Side-chain substitutions in a minibinder against peptidyl-tRNA hydrolase

A surface that mixes hydrocarbon with polar and charged groups poses a double problem: a binder must cover the nonpolar parts while compensating any polar group that it deprives of water. The site studied here, on peptidyl-tRNA hydrolase from Gammaproteobacteria, presented such a mixture across helices, strands and loops. All structures and binding outcomes described below were computed, and none was measured.

Target sequence: MPLDELAQLIAGGEKDEAPEEGLYIYSIVPTSLEMDAGKASAQNGHAFEYSLKCARHLVPEIAERYENHETRGSKVALKAKNQQQLVKAYVQARELGLPCALVADRTHVMPPHFDGSPIITACAIGPCTKAQARPITKKFQCL

Starting binder, 65 residues: GPVEDIIHIADRVYTNAGKKVDFEELAEAIRRLAERAESPEELLEVFLKFLAEGDPQPLLREAAQ

Co-folded model of the target and the binder:
């Protein structure tokens, strides 16, 4: 490990760009689809990845701080009743100017909910602070 | 295609929210909205706004105009 990289790890990044609050990505999945742990984990993974990809274009400085080893951001999985609540959360995130993504899945058949047609399975919001996400996330419990 | 995908997504959103909606009526409405949209971004915004409402009737009424 180069000495300058070690110093970066110890110092926690540039002092004038250090985050003042932790950064989070929240991913919301609908309980109505009755996904097992493996399926839900995969959908959450897609949602986190897509939202971070959105952030790299929309707010690249925030995305960089989220991915920084010393300030590495958090991921939180939440649950909602159904896909309509995911779409509502997504629209709210857009209105607030937050990075966000919706995930649709069409590759699996697992009755009664997965018949091979496309269906919304997850929504992610962030990276952002807890305070920025609170208007949306306060409605949902942890998965 | 993308319009057919939107139709299926909308149908599942409404039915899983407990709404009764005729699939062919919904499909026709969405096709009409897609034909009127000036851009993919406009179509997406309109579609998401209606789905967020959770009731198919506003979407059906808008399509009928």
């Amino acid at each position: 490990m180069p000495l300058d990289e070690l110093a970066q790890l110890i110092a926690g990044g540039e002092k004038d760009e250090a985050p003042e609050e932790g950064l989070y990505i929240y991913s919301i999945v609908p309980t109505s689809l009755e996904m097992d742990a493996g399926k839900a984990s995969a959908q959450n993974g897609h949602a986190f990845e897509y939202s971070l990809k959105c952030a790299r274009h929309l707010v690249p400085e925030i995305a960089e701080r989220y991915e920084n080893h010393e300030t590495r951001g958090s991921k939180v999985a939440l649950k909602a009743k159904n896909q309509q609540q995911l779409v509502k959360a997504y629209v709210q995130a857009r209105e607030l100017g937050l990075p966000c993504a919706l995930v649709a899945d069409r590759t699996h058949v697992m009755p009664p909910h997965f018949d091979g047609s496309p269906i919304i399975t997850a929504c992610a919001i962030g990276p952002c602070t807890k305070a920025q996400a609170r208007p949306i996330t306060k409605k949902f419990q942890c998965l | 295609g993308p319009v057919e995908d939107i139709i299926h997504i909308a149908d599942r959103v409404y039915t899983n929210a407990g709404k009764k909606v005729d699939f062919e009526e919904l499909a026709e409405a969405i096709r009409r909205l897609a034909e009127r949209a000036e851009s993919p971004e406009e179509l997406l915004e309109v579609f998401l706004k209606f789905l967020a409402e959770g009731d198919p009737q506003p979407l059906l009424r808008e399509a009928a105009q």

The starting binder met the target with two helices. On helix 1, binder D5 formed a salt bridge with target R106, while binder H8, I9 and R12 lay along the target segment from H113 to I120. Binder V13 rested on target Q84, and binder N16 hydrogen-bonded to target Q83. On helix 3, binder E45, L48, L51 and A52 faced the target helix bearing Q84, V87, K88, Y90, V91 and R94. Each variant was made from the best binder so far, the incumbent, and compared with it.

(1) L to I at position 51, combined with A to L at position 52, was predicted to be strongly deleterious. Both original helix 3 residues had contacted target V87, and binder A52 also lay against target K88 and V91. The variant could not be placed reliably on the target. Crowding by the larger leucine was a plausible cause, but the two mutations were not separated.

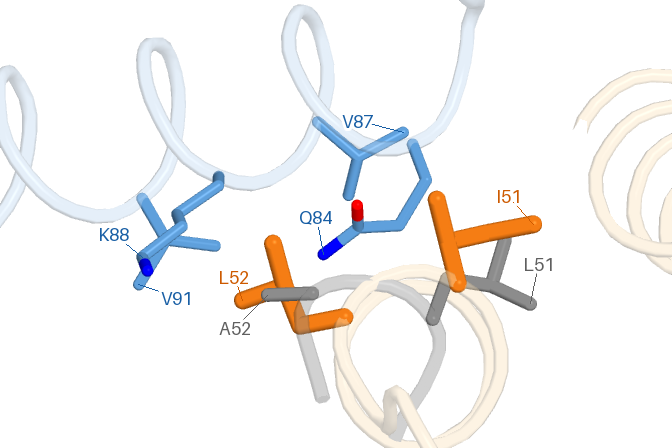
L to I at position 51 and A to L at position 52, overlaid on the incumbent's pose, with old side chains gray, new ones orange, and target Q84, V87, K88 and V91 blue. Only one of the repeated predictions is pictured each time, with dashes for its possible hydrogen bonds; the text follows the consensus of the predictions, so the two can differ.

(2) V to S at position 13 gave a large predicted loss. The valine, on helix 1, had rested against target Q84, and no dependable binding arrangement emerged with serine. Serine is smaller and more polar, so it may have removed nonpolar surface that helped seat the helix.

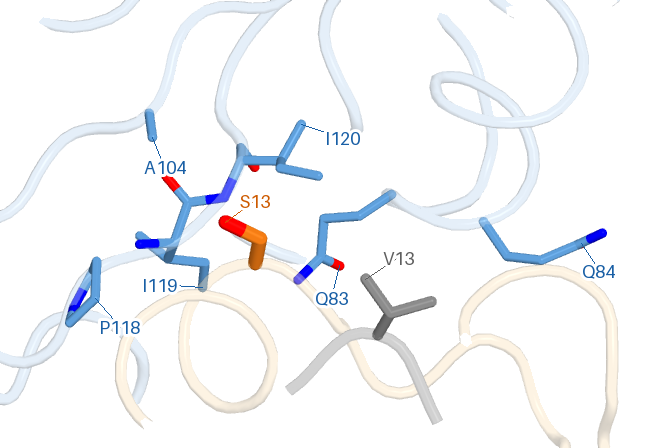
V to S at position 13, overlaid on the incumbent's pose near target Q83, Q84 and P118 to I120.

(3) D to K at position 5 with G to S at position 54 was predicted to be highly deleterious. The aspartate had paired with target R106 and touched P118, whereas lysine, which shares the charge of arginine, found no stable partner. In a binder loop, S54 hydrogen-bonded to target K88, but binder A52 lost its backbone bond to target Q84 and its contact with V87. The backbone of binder E53 bonded to that glutamine instead. Either mutation could have been responsible.

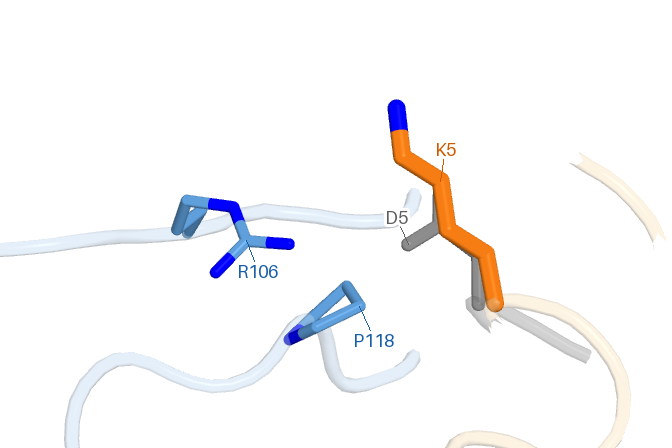
D to K at position 5, with target R106 and P118.

(4) D to W at position 5 and G to L at position 54 together produced a large predicted loss. Tryptophan could not supply the charge that had complemented target R106, and leucine added bulk where glycine had only grazed target Q84. The modelled complex was too uncertain to show what either new side chain did.

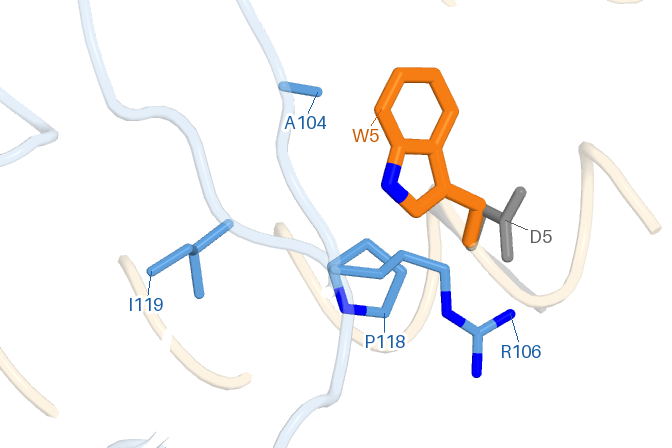
D to W at position 5, beside target A104, R106, P118 and I119.

(5) For A to M at position 52, the predicted loss was large. Methionine preserved the backbone hydrogen bond to target Q84 and the contacts with K88 and V91, but lost the contact with V87. A long side chain probably prevented the close approach of the helices that a methyl group allowed.

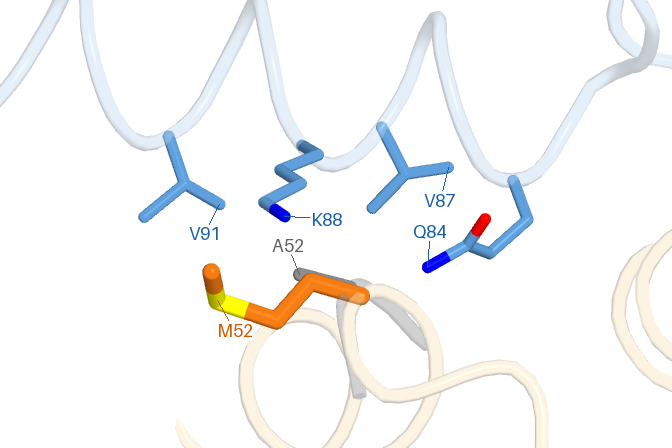
A to M at position 52, facing target Q84, V87, K88 and V91.

(6) E to F at position 38 with A to R at position 64 was predicted to be beneficial, and this variant became the incumbent. Neither position, the first in a loop and the second on helix 4, held a stable contact with the target before or after. Elsewhere, binder L48 gained contact with target L102, while binder L51 eased away from target V87. These shifts did not clearly explain the result.

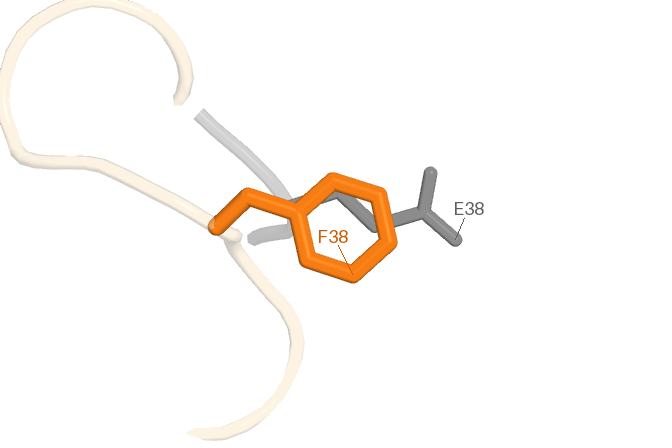
E to F at position 38, with no target residue near enough to draw.

(7) E to L at position 45 was predicted to be neutral and was not retained. On helix 3, the glutamate's salt bridge to target R94 gave way to a glancing contact, while binder K49 came to rest on target V91. The new packing may have compensated, or the ion pair may have contributed little, as is common near solvent.

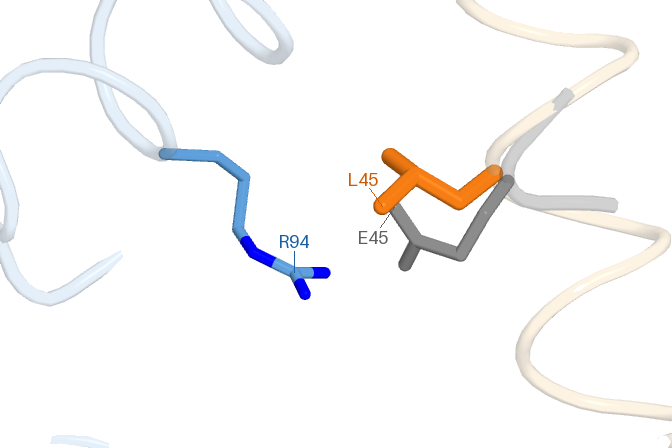
E to L at position 45, with target R94.

(8) N to H at position 16 plus G to T at position 54 led to a large predicted loss. Histidine lacked the asparagine's hydrogen bond to target Q83 and only brushed the surrounding residues, while threonine skimmed target Q84 and K88. Binder A52 lost its bond to target Q84 and its packing against V87 and V91. New hydrogen bonds from binder R12 to target S117, and from the binder backbone at L51 and E53 to target Q84, evidently did not compensate.

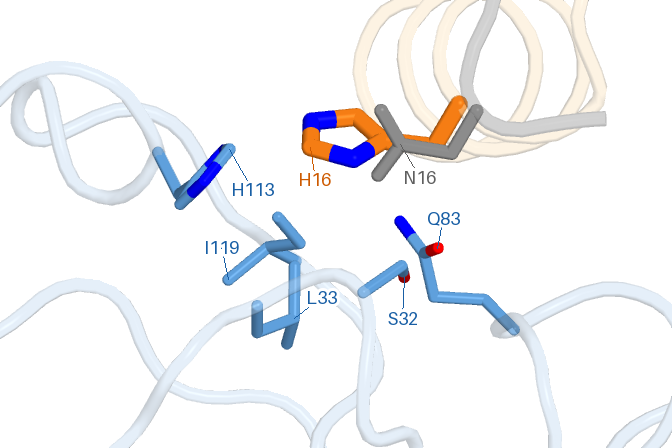
N to H at position 16, among target S32, L33, Q83, H113 and I119.

(9) A to T at position 52 was predicted to be strongly deleterious. Threonine still touched target V87 and K88 but no longer V91, and the backbone bond to target Q84 passed to binder L51. Binder L48 also moved from target V87 and L102 toward V91. A side chain branched so near the backbone seemed enough to shift the seating of helix 3.

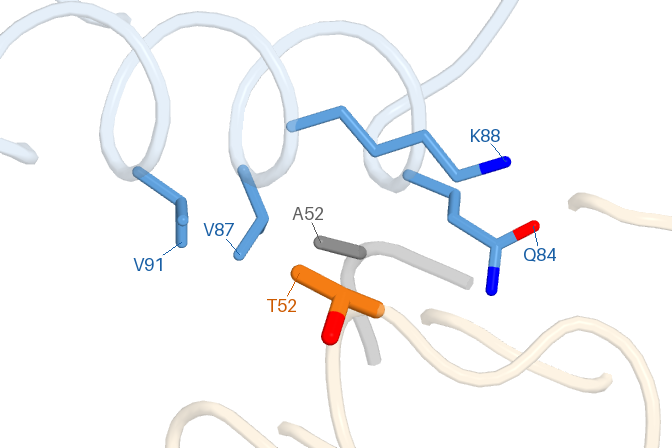
A to T at position 52, against target Q84, V87, K88 and V91.

(10) I to L at position 9 brought a predicted loss. Leucine covered target P118 and I120 as isoleucine had, but along helix 1, binder H8 lost its packing with target P118 and binder N16 with target Q83. Binder R12 gained a bond to target S117. Since the two side chains are isomers, the result suggested that shape mattered as well as hydrophobicity.

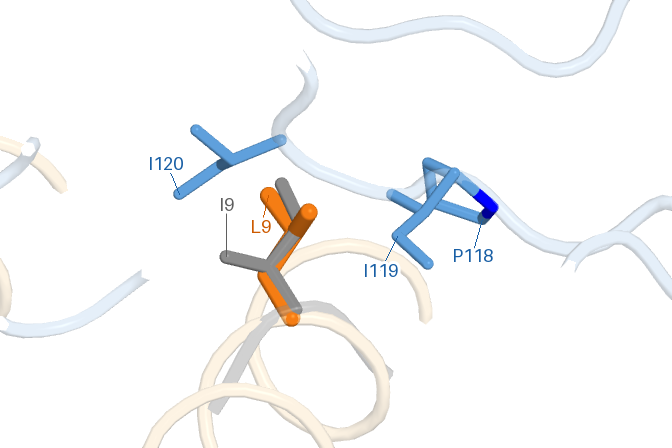
I to L at position 9, with target P118, I119 and I120.

(11) With L to T at position 51 came a large predicted loss. Both residues made only marginal contact with target Q84 and V87, so the contacts did not account for it. Threonine favors helices less than leucine does and may have unsettled this end of helix 3.

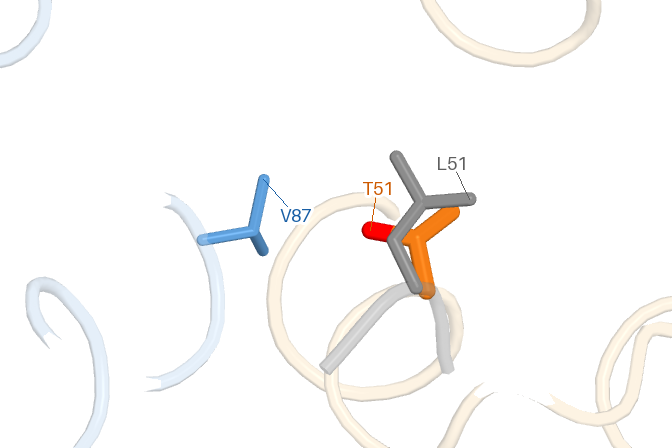
L to T at position 51, near target V87.

(12) G to S at position 54, on its own, was predicted to be highly deleterious. Serine grazed target Q84 much as glycine had, yet binder N16 lost both its hydrogen bond and its packing with target Q83. Glycine permits backbone conformations that other residues disfavor, and the loop may have needed one. Replacing it could therefore have contributed to the outcomes of variants 3, 4 and 8.

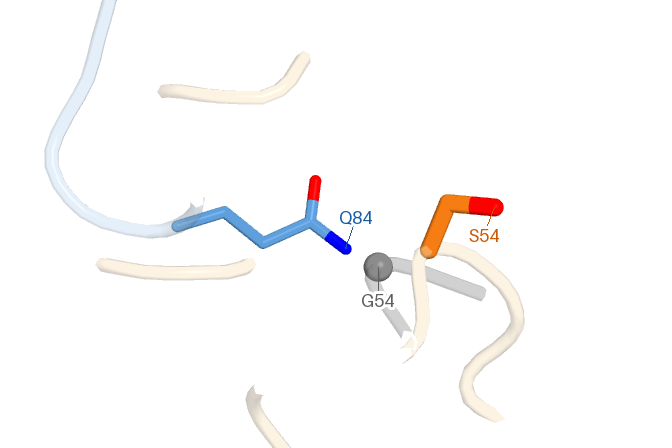
G to S at position 54, near target Q84.

(13) N to D at position 16 yielded a predicted gain and was carried forward. Aspartate kept the asparagine's interactions with target Q83, added hydrogen bonds to target S32 and the Q83 backbone, and lay against N82. Binder R12 also bonded to target S117. A carboxylate accepts hydrogen bonds through both oxygens, which probably suited a site offering hydroxyl and amide donors.

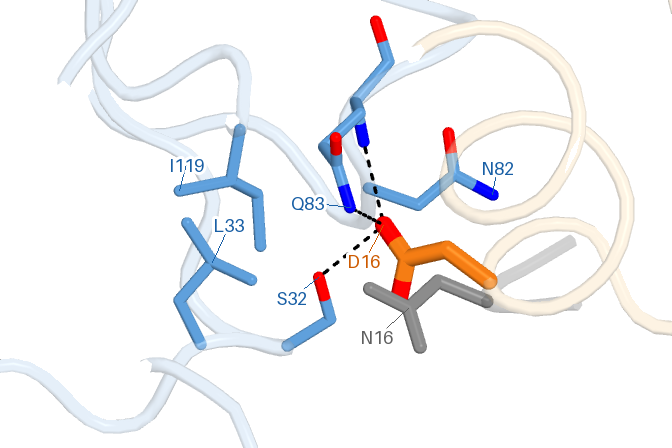
N to D at position 16, among target S32, L33, N82, Q83 and I119.

(14) F to E at position 38, a return to the starting residue, was predicted to be neutral, so the incumbent kept phenylalanine. Neither side chain engaged the target steadily. This hinted that binder R64 lay behind the predicted gain in variant 6, although that mutation was never made alone.

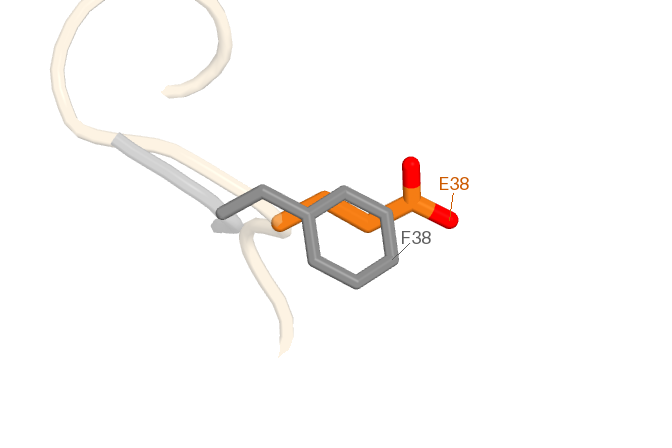
F to E at position 38, with no target residue within drawing range.

(15) I to T at position 9 was predicted to be deleterious. Threonine stayed against target I120 but exchanged packing with P118 for a hydrogen bond to its backbone. The polar interaction apparently did not repay the reduced nonpolar cover of the proline ring.

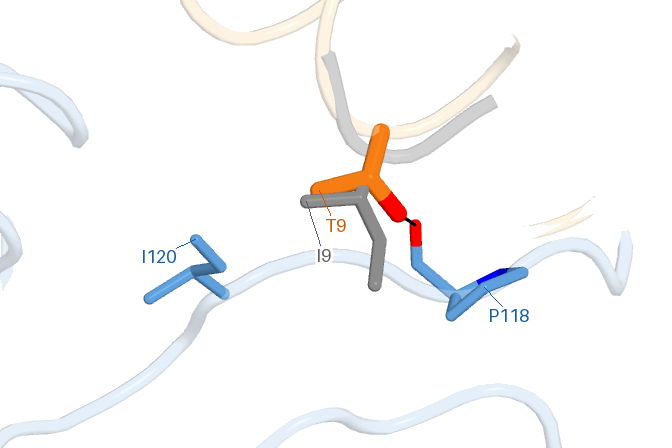
I to T at position 9, with target P118 and I120.

(16) L to T at position 48 together with L to Y at position 51 incurred a large predicted loss. Binder L48 had spanned a hydrophobic patch formed by target V87, Y90 and L102, while binder L51 lay at the margin of contact. No trustworthy complex was obtained for the variant. Threonine may have been too short for the patch, or tyrosine too bulky for its surroundings.

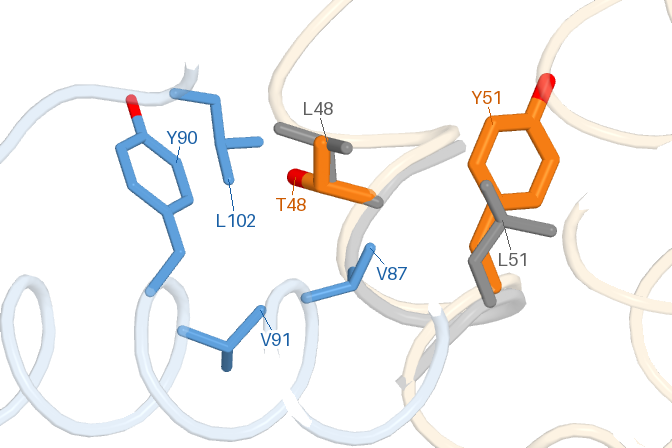
L to T at position 48 and L to Y at position 51, with target V87, Y90, V91 and L102.

(17) A to S at position 52 made no appreciable predicted difference, and alanine was kept. Serine reproduced the backbone bond to target Q84 and the packing against V87, K88 and V91. Set beside the results for methionine and threonine, this implied that the position was limited more by size than by polarity.

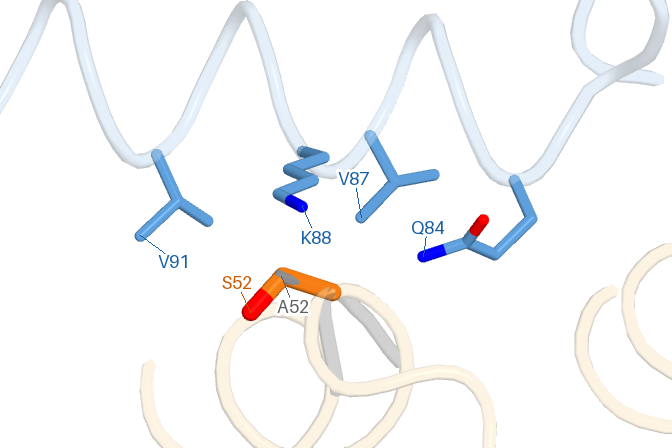
A to S at position 52, facing target Q84, V87, K88 and V91.

(18) F to V at position 47 was predicted to be beneficial and entered the incumbent. This helix 3 position had no lasting contact with the target in either form. Nearby, however, binder E45 gained a hydrogen bond to target Y90, and the backbone of binder L51 gained one to target Q84. The smaller side chain may have altered packing within the binder and let the helix settle more favorably.

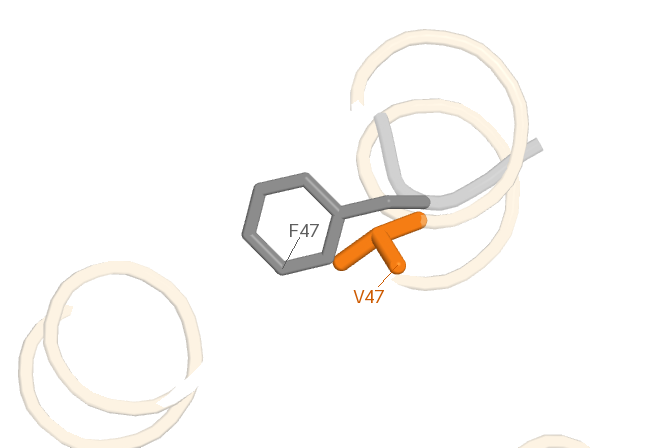
F to V at position 47, with no target residue close enough to show.

Variant 18 was the best design overall and represented a large predicted gain over the start. It carried N to D at position 16, E to F at position 38, F to V at position 47 and A to R at position 64. Its interface was modelled with confidence and included a salt bridge between binder R12 and target D115.

Final binder: GPVEDIIHIADRVYTDAGKKVDFEELAEAIRRLAERAFSPEELLEVVLKFLAEGDPQPLLREARQ

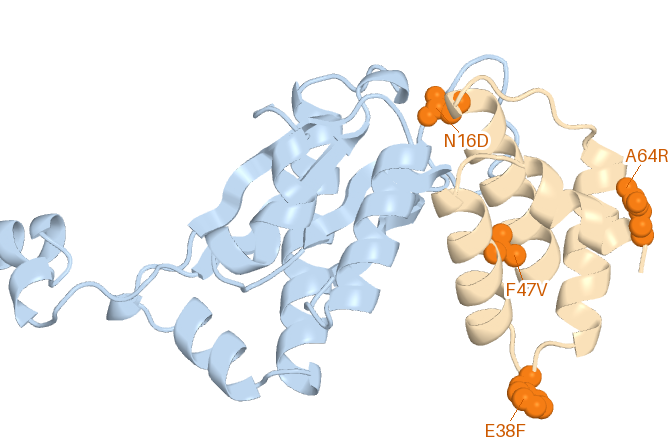
The whole final complex, with the target pale blue, the binder pale orange and side chains that differ from the start as orange spheres.

Taken together, the predictions favored closely fitted nonpolar side chains bordered by matched polar groups. On binder helix 1, they preferred isoleucine at position 9 over target P118 and I120, valine at position 13 against target Q83 and Q84, and aspartate at position 16 to accept hydrogen bonds from target S32 and Q83. Binder D5 and R12 complemented target R106 and D115, although neither contribution was tested in isolation.

On binder helix 3, the predictions favored a small residue, alanine or serine, at position 52, with its backbone bonded to target Q84. The best design kept leucine at position 48 over target V87, Y90 and L102, though this was never varied alone. Leucine at position 51, glycine at loop position 54 and valine at position 47 were preferred despite little side-chain contact with the target, whereas the salt bridge at position 45 appeared replaceable. The changes to avoid, on these predictions, were bulk or branching at position 52, replacement of the glycine at position 54, altered branching at position 9, and small polar residues at positions 9, 13 and 51.